# Designing a minibinder against a CBM6 domain-containing protein

The target is a CBM6 domain-containing protein from Eubacteriales.

Target sequence: MFYSGGTPELFACNKINRKEKDRRILNTKINSIGKTARFYAAGKFYVPGSSGNYSGLAIGETAWNNIVGVQFVGATDYKHYYTFPEGTYLVNINLFANLEASTSNVLGVALKIEVDDKAIANPWFRMIDSYQSIFYPVIISGSKLKVTMYSGKTIEIVNNANLSYIDFMRLN

Starting binder: DSDSDDDETDEQIIKIAEQLSEIIKPFAKEIQNPDYDKEFKEQMLKIIRVLRSIKRELLQELLS

Here is the predicted structure of the unmutated complex.
């Protein structure tokens, strides 16, 4: 943790204190940057078709969690969210969705990304197959994340840690 | 034993830089997909730039 090498002799007291502080700041940074967590859908669930309503995503089972303080918070009103230490994260959202029915329908679906109760993104996607991945990466800064989804028709989100997940990578 | 601490710190910096490179690769591949719209490609480019900046900052610590 300490000491990157020898320090000059007379300036040493102030230099050692600043170097020790700089080293501690670097060590704190490297102990947090790059750590990851993944939550996944342990059971399949449905996003009900609607004309404008966004539904919560039941993506709360832990696949792994190496970021101290990152947690899923389930809500009885289906508005699940994640809390985490204030920071900057790369968040990857991947959903493997099944549009049961029609072989001919192009379907619009959307995610709403809220950080600290403020919408920061609202991407739209087209489903053109019965089974399709929806992937959205985003850099967020804050301490709370909520991801909700709109679909024009009821779709199933398939349960699997590698197919339907939300993961975090700490960037600071 | 400061040389041992520096070696562990340097090893961790290199490991993180390698992890960042492996994350950047799929984003760089995906921006070449013509089916993505301009907004999504710009989002991915922004992410790549942030990750490269973090990688560069960490690697500069190896030179200090």
């Amino acid at each position: 943790m300490f000491y990157s090498g020898g320090t000059p002799e007379l300036f040493a007291c102030n230099k050692i204190n600043r170097k020790e502080k700089d080293r501690r700041i670097l060590n704190t940074k490297i102990n947090s940057i790059g750590k990851t967590a993944r939550f996944y859908a342990a059971g399949k669930f449905y996003v009900p078709g609607s004309s404008g309503n966004y539904s919560g995503l039941a993506i709360g089972e832990t696949a792994w969690n190496n970021i101290v303080g990152v947690q899923f918070v389930g809500a009885t009103d289906y508005k699940h969210y994640y809390t985490f230490p204030e920071g900057t994260y790369l968040v990857n959202i991947n959903l493997f969705a099944n549009l049961e029915a029609s072989t001919s329908n192009v379907l619009g679906v959307a995610l709403k990304i809220e950080v600290d109760d403020k919408a920061i993104a609202n991407p739209w996607f087209r489903m053109i197959d019965s089974y399709q991945s929806i992937f959205y990466p985003v850099i967020i800064s804050g301490s709370k994340l909520k991801v909700t989804m709109y679909s024009g028709k009821t779709i199933e989100i398939v349960n699997n840690a590698n197919l339907s997940y939300i993961d975090f990578m700490r960037l600071n | 034993d400061s040389d041992s601490d520096d070696d562990e710190t340097d090893e961790q910096i290199i490991k993180i830089a390698e992890q960042l490179s492996e994350i950047i690769k799929p984003f760089a591949k995906e921006i070449q997909n013509p089916d993505y719209d301009k907004e999504f490609k710009e989002q991915m480019l922004k992410i790549i730039r942030v990750l490269r900046s973090i990688k560069r900052e960490l690697l500069q610590e190896l030179l200090s």

All structures and binding effects described here are computed rather than measured.

## The helix contacts near target P137 and I30

The first candidate carries Q43E in the binder's second helix, where Q43 hydrogen-bonds to the backbone of target P137. Upon this substitution, the complex is predicted to form much less readily. No reliable bound structure emerges. Glutamate cannot donate a hydrogen bond as glutamine does, and its charge may be costly to bury beside the target backbone. The starting design remains the incumbent, the best design so far.

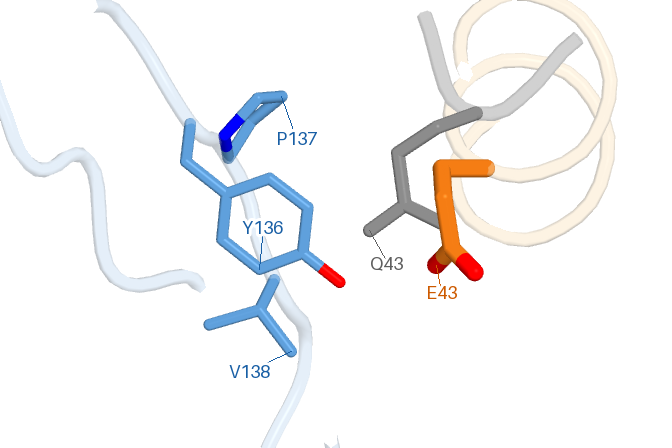
Binder substitution Q43E beside target Y136, P137 and V138, with the old side chain gray, the new one orange and target residues blue. The close-ups each come from a single predicted structure, whose polar contacts are dashed; the discussion ignores those that don't recur across predictions.

The next candidate combines D6G, T9S, I16F and E57D. Binder D6 and E57 form salt bridges with target R23 and K29, respectively, while T9 hydrogen-bonds to target N27 and I16 rests against target I30. This variant's affinity is estimated to be lower than the incumbent's. The binder shifts, S9 keeps the hydrogen bond, and F16 meets target I33, G34 and M169. Both salt bridges disappear, a plausible cost, although no single substitution can be blamed.

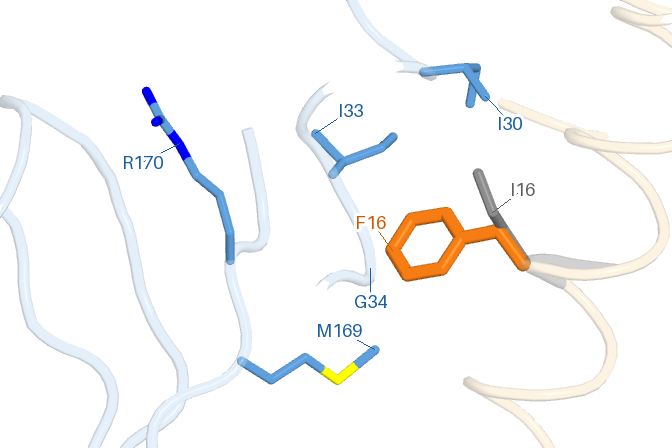
Binder substitution I16F with target I30, I33, G34 and M169.

T9S is then joined by I47N, L51V and L58M. Binder T9 bonds to target N27, I47 lies against target L90, P137 and I139, and L51 and L58 touch target L171 and I33, respectively. There is reason to expect that this set makes binding much weaker. The variant cannot be placed with confidence. A polar asparagine facing a hydrophobic patch is one possible cause.

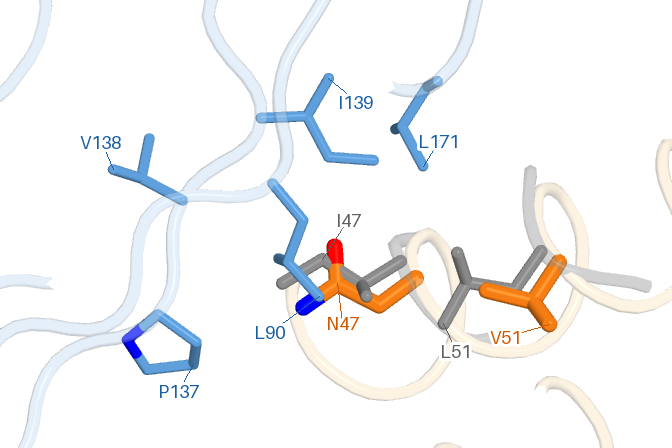
Binder substitutions I47N and L51V with target L90, P137, I139 and L171.

## Along the target helix from R23 to I30

T9I alone replaces the binder threonine that hydrogen-bonds to target N27. For this variant, we would expect binding to be stronger than the incumbent's. The binder repositions, and I9 nestles against target R23, L26 and I30. Isoleucine keeps threonine's branched shape but is nonpolar, and covering this helix face probably repays the lost hydrogen bond. T9I is carried forward.

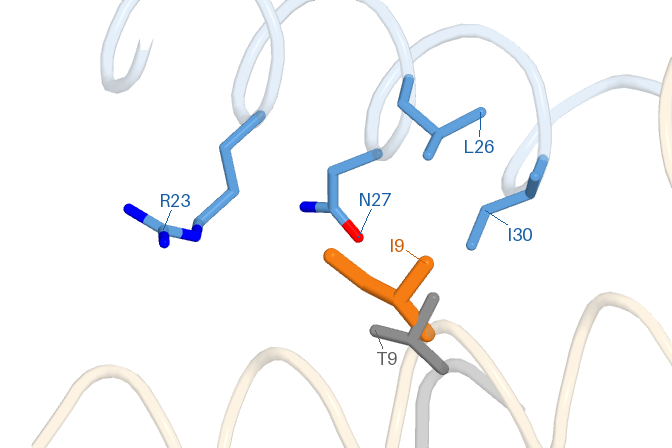
Binder substitution T9I among target R23, L26, N27 and I30.

Q12K changes a binder residue one helical turn away that leans on target I30. The variant is predicted to keep roughly the same affinity. K12 retains that contact and hydrogen-bonds to target N31, while binder I13 also reaches target I30. An exposed hydrogen bond competes with water, which may explain why it adds little. The incumbent stays.

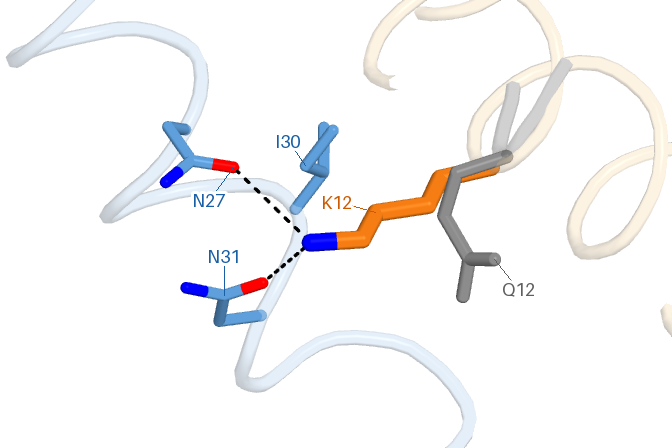
Binder substitution Q12K near target N27, I30 and N31.

Q12N instead shortens the same glutamine beside target I30. Taken on its own, it appears to disfavor binding in the predictions. N12 only grazes target I30. Together with the lysine result, this suggests that position 12 needs enough length to reach the target helix.

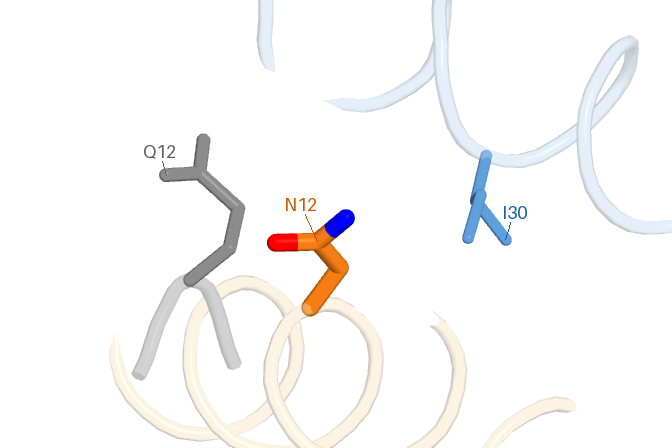
Binder substitution Q12N beside target I30.

Another candidate combines D6L, I9V, I16N and E57D. In the incumbent, D6 pairs with target R23, I9 covers target R23, L26 and I30, I16 touches target I30 and I33, and E57 has no lasting partner. With these substitutions, the complex is predicted to form far less readily. No dependable binding arrangement is found. Removing a salt bridge while shrinking one hydrophobic contact and making another polar may undermine the first helix's hold.

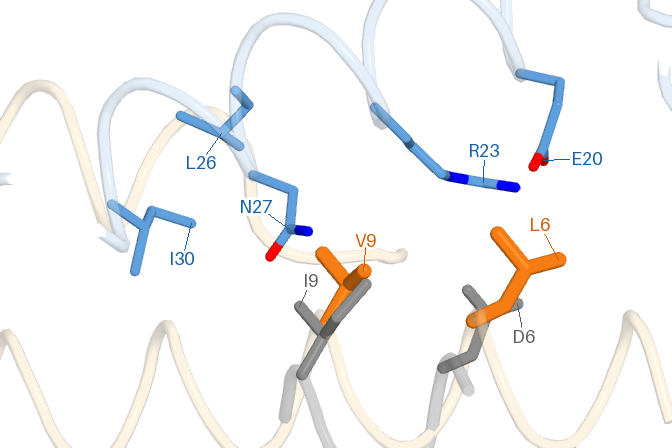
Binder substitutions I9V and D6L with target E20, R23, L26, N27 and I30.

## The strand surface around target I139

I47A trims the binder side chain that spans target L90, P137 and I139. The variant's affinity is estimated to be lower than the incumbent's. A47 reaches only target I139. Binder F27, M44 and E57 gain contacts with target F135, P137 and K29, respectively, but these apparently do not make up for the poorly filled hydrophobic patch.

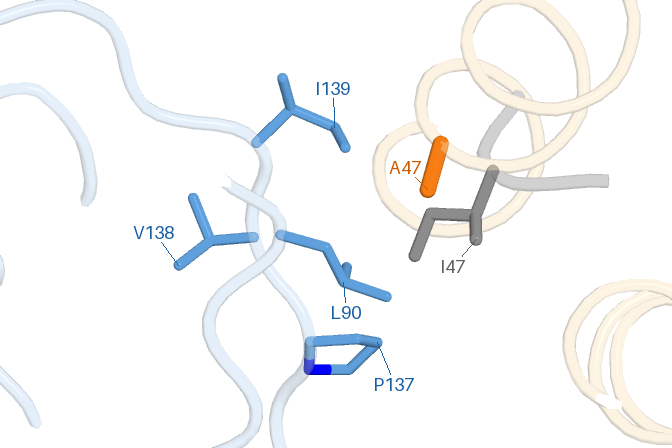
Binder substitution I47A facing target L90, P137, V138 and I139.

V50Q alters a neighboring binder residue that also rests on target I139. There is reason to expect that it makes binding far weaker. Q50 still touches target I139, so the contacts alone do not explain the result. The likely penalty is drawing a polar amide out of water without giving it a hydrogen-bond partner.

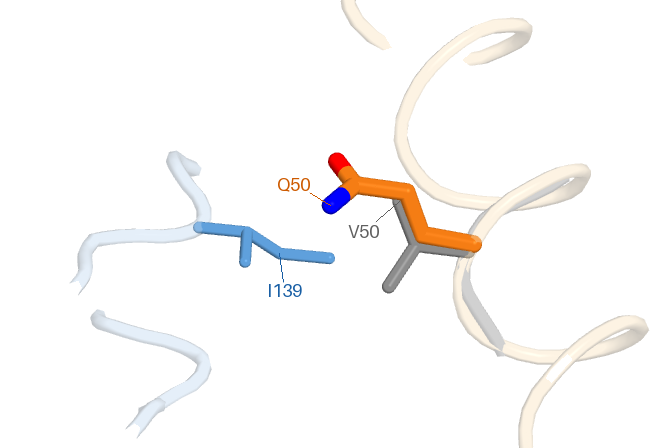
Binder substitution V50Q beside target I139.

## The binder's ends near target R23 and L26

E61G removes a side chain that lies against target L26 near the end of the binder's second helix. For this variant, we would expect much weaker binding than the incumbent's. G61 scarcely reaches target L26, and the binder moves. Binder I9 loses target L26 and I30, and binder I23 loses target M169, while binder I13 finds target I30 and Q19 finds target W64 and N66. The lost packing, perhaps compounded by glycine's tendency to loosen helices, seems to unsettle the wider interface.

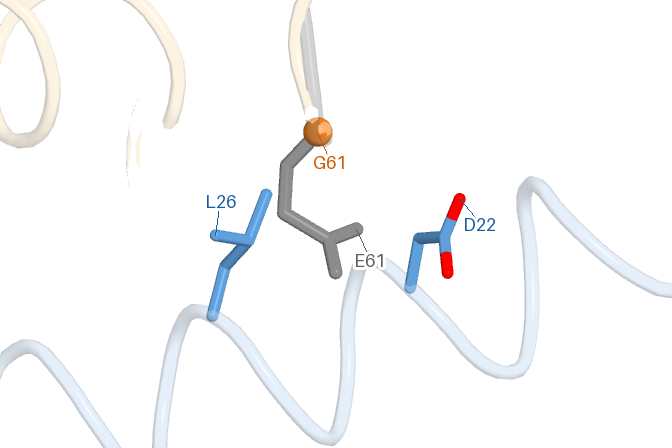
Binder substitution E61G near target D22 and L26.

D6N neutralizes the binder aspartate that forms a salt bridge with target R23. The variant is predicted to lose affinity. N6 makes only glancing contact with that arginine, and binder I9 loses touch with it, although binder E57 regains its bridge to target K29. Since asparagine and aspartate are similar in size, the negative charge probably matters here.

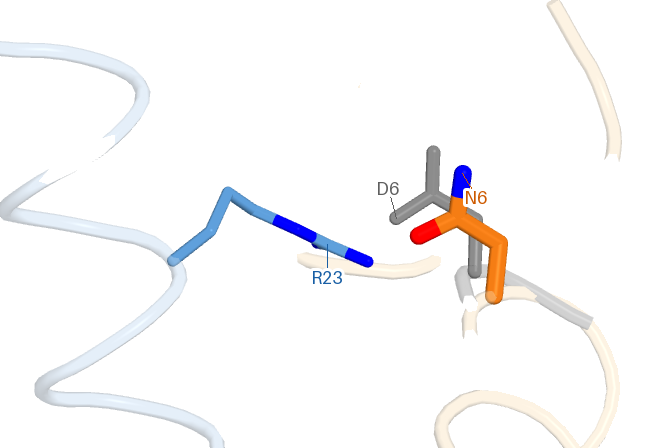
Binder substitution D6N beside target R23.

## The strand surface around target L90 and F135

The incumbent, still carrying only T9I, next receives Q12K, F27Y, F40S and I47V. Binder Q12 touches target I30, F27 and F40 both meet target P137, and I47 covers target L90, P137 and I139. Taken together, the substitutions appear to disfavor binding in the predictions.

The binder shifts, and K12 adds a hydrogen bond to target N31. Y27 contacts target L90, F135 and P137 and bonds to target N92, while S40 bonds to the backbone of target F135. Binder D10 and M44 also gain target R23 and P137, respectively. However, V47 trades target L90 for V138, and binder L58 leaves target I33. These packing losses may outweigh the gains, but the individual effects cannot be separated.

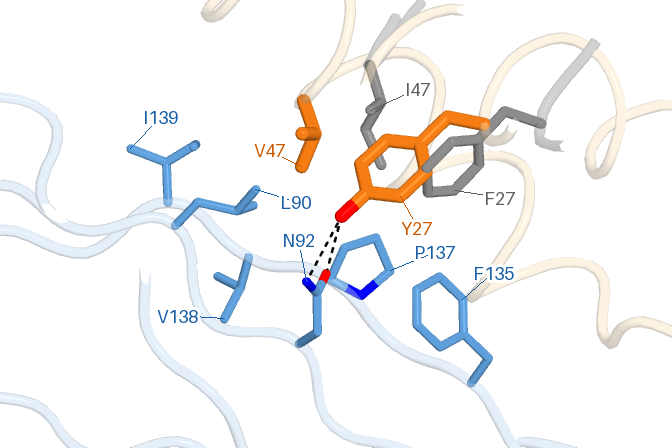
Binder substitutions I47V and F27Y with target L90, N92, F135, P137 and I139.

I47F places an aromatic ring where the binder's isoleucine meets target L90, P137 and I139. Upon this substitution, the complex is predicted to form much less readily. The variant has no trustworthy placement on the target. Because alanine also fares worse, this site probably demands a particular size and shape as well as a nonpolar side chain.

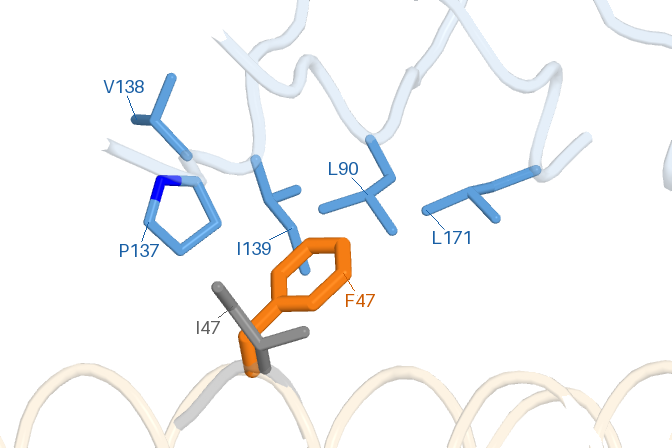
Binder substitution I47F with target L90, P137, V138, I139 and L171.

Q12K and F27Y return, now with E30K and F40A. Binder Q12 rests on target I30, F27 and F40 touch target P137, and E30 has no persistent contact. This variant's affinity is estimated to be higher than the incumbent's, and all four substitutions are carried forward.

K12 again bonds to target N31. Y27 lays its ring against target L90, F135 and P137 and hydrogen-bonds to target N92, a mix well suited to tyrosine. K30 and A40 only brush the target. Binder I13, Y36 and D37 gain contacts with target I30, F135 and F125, respectively. Binder Q43 loses its bond to the target backbone, suggesting that Q43E suffers from more than a missing hydrogen bond. The earlier combination with Q12K and F27Y fares worse, so keeping I47 may matter, but the differences at positions 30 and 40 could also be responsible.

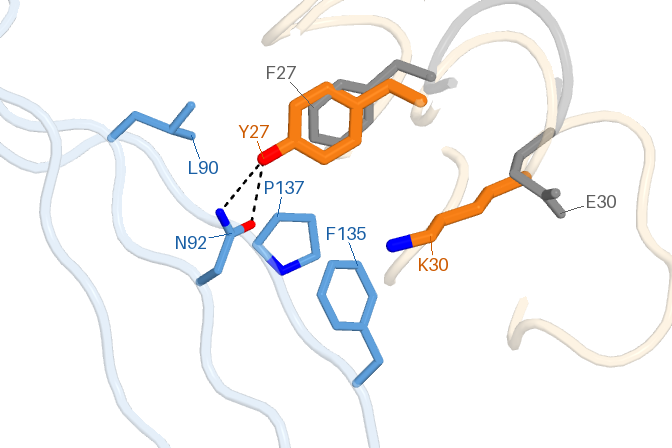
Binder substitutions F27Y and E30K near target L90, N92, F135 and P137.

L51M changes a binder leucine that now only skims target L90 and L171. There is reason to expect that it makes binding stronger. M51 settles against both leucines, probably because its longer, flexible side chain closes a gap. Binder I23 and K30 gain packing with target L90 and F135, respectively, and D37 bonds to the backbone of target R126. In exchange, binder I9 and I13 lose target I30, and K12 loses its bond to target N31. L51M joins the incumbent.

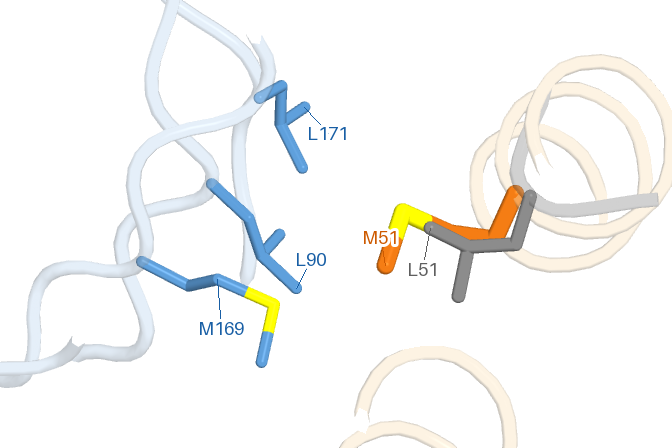
Binder substitution L51M beside target L90, M169 and L171.

## The rim and center of the interface

D5E lengthens a binder aspartate that hardly reaches target R23. For this variant, we would expect binding to be weaker than the incumbent's. E5 lies against that arginine and forms a salt bridge with it, while binder K12 loses a hydrogen bond to target N27. The contacts give no clear explanation, though an exposed ion pair may be worth less than the arrangement it disturbs.

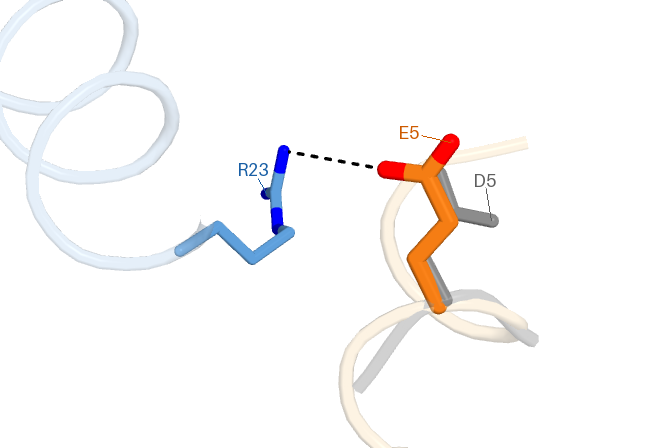
Binder substitution D5E beside target R23.

A further candidate combines I16L, D35H, I47L and L58A. Binder I16 touches target I30 and I33, and D35, in the loop, grazes target Q132. Binder I47 covers target L90, P137, V138 and I139, and L58 meets target I33. The variant is predicted to lose a great deal of affinity. Its position on the target is too uncertain to assign contacts. Reshaping three hydrophobic side chains at once may spoil the fit, though the loop change could contribute.

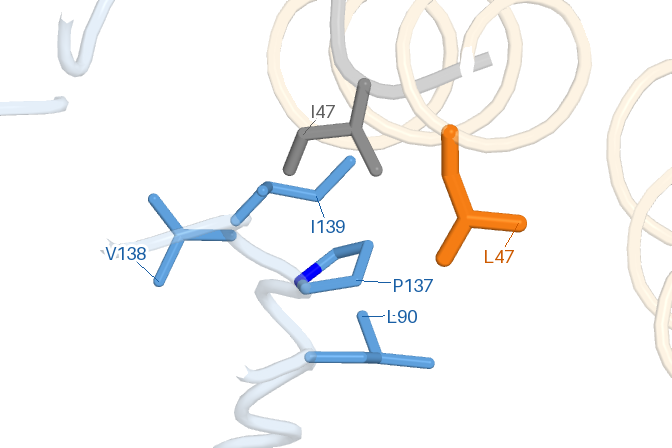
Binder substitution I47L with target L90, P137, V138 and I139.

## What the target wants from a binder

The best design carries T9I, Q12K, F27Y, E30K, F40A and L51M. It is predicted to bind far better than the starting design, and its interface is modelled with confidence.

Final binder: DSDSDDDEIDEKIIKIAEQLSEIIKPYAKKIQNPDYDKEAKEQMLKIIRVMRSIKRELLQELLS

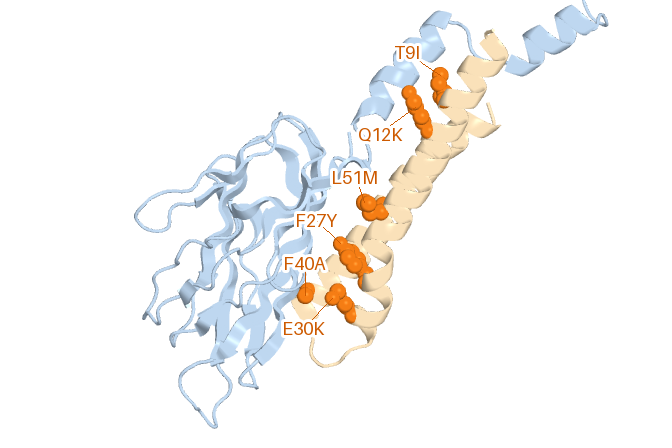
The final complex, with the target pale blue, the binder pale orange and side chains that differ from the start shown as orange spheres.

The predictions favor a closely fitted hydrophobic center over target L90, P137, I139 and L171. The binder supplies it with isoleucine at 47, valine at 50 and methionine at 51, supported by I23 and I54. Beside this center, neutral glutamine is preferred to glutamate at 43. Tyrosine at 27 offers both ring packing and a hydrogen bond to target N92, although it is tested only in combination.

Along the target helix, the predictions favor a binder with a negative charge at 6, a nonpolar isoleucine at 9, a long side chain such as glutamine or lysine at 12, and a side chain at 61 that reaches target L26. Binder I16 and L58 cover target I33, though neither is varied alone.

The changes to avoid are shrinking or enlarging I47, making V50 polar, placing a negative charge at 43, neutralizing D6, shortening residue 12, extending D5 to glutamate and putting glycine at 61. Extra hydrogen bonds and salt bridges at the rim do not reliably improve predicted binding, whereas both single substitutions that improve it add nonpolar packing.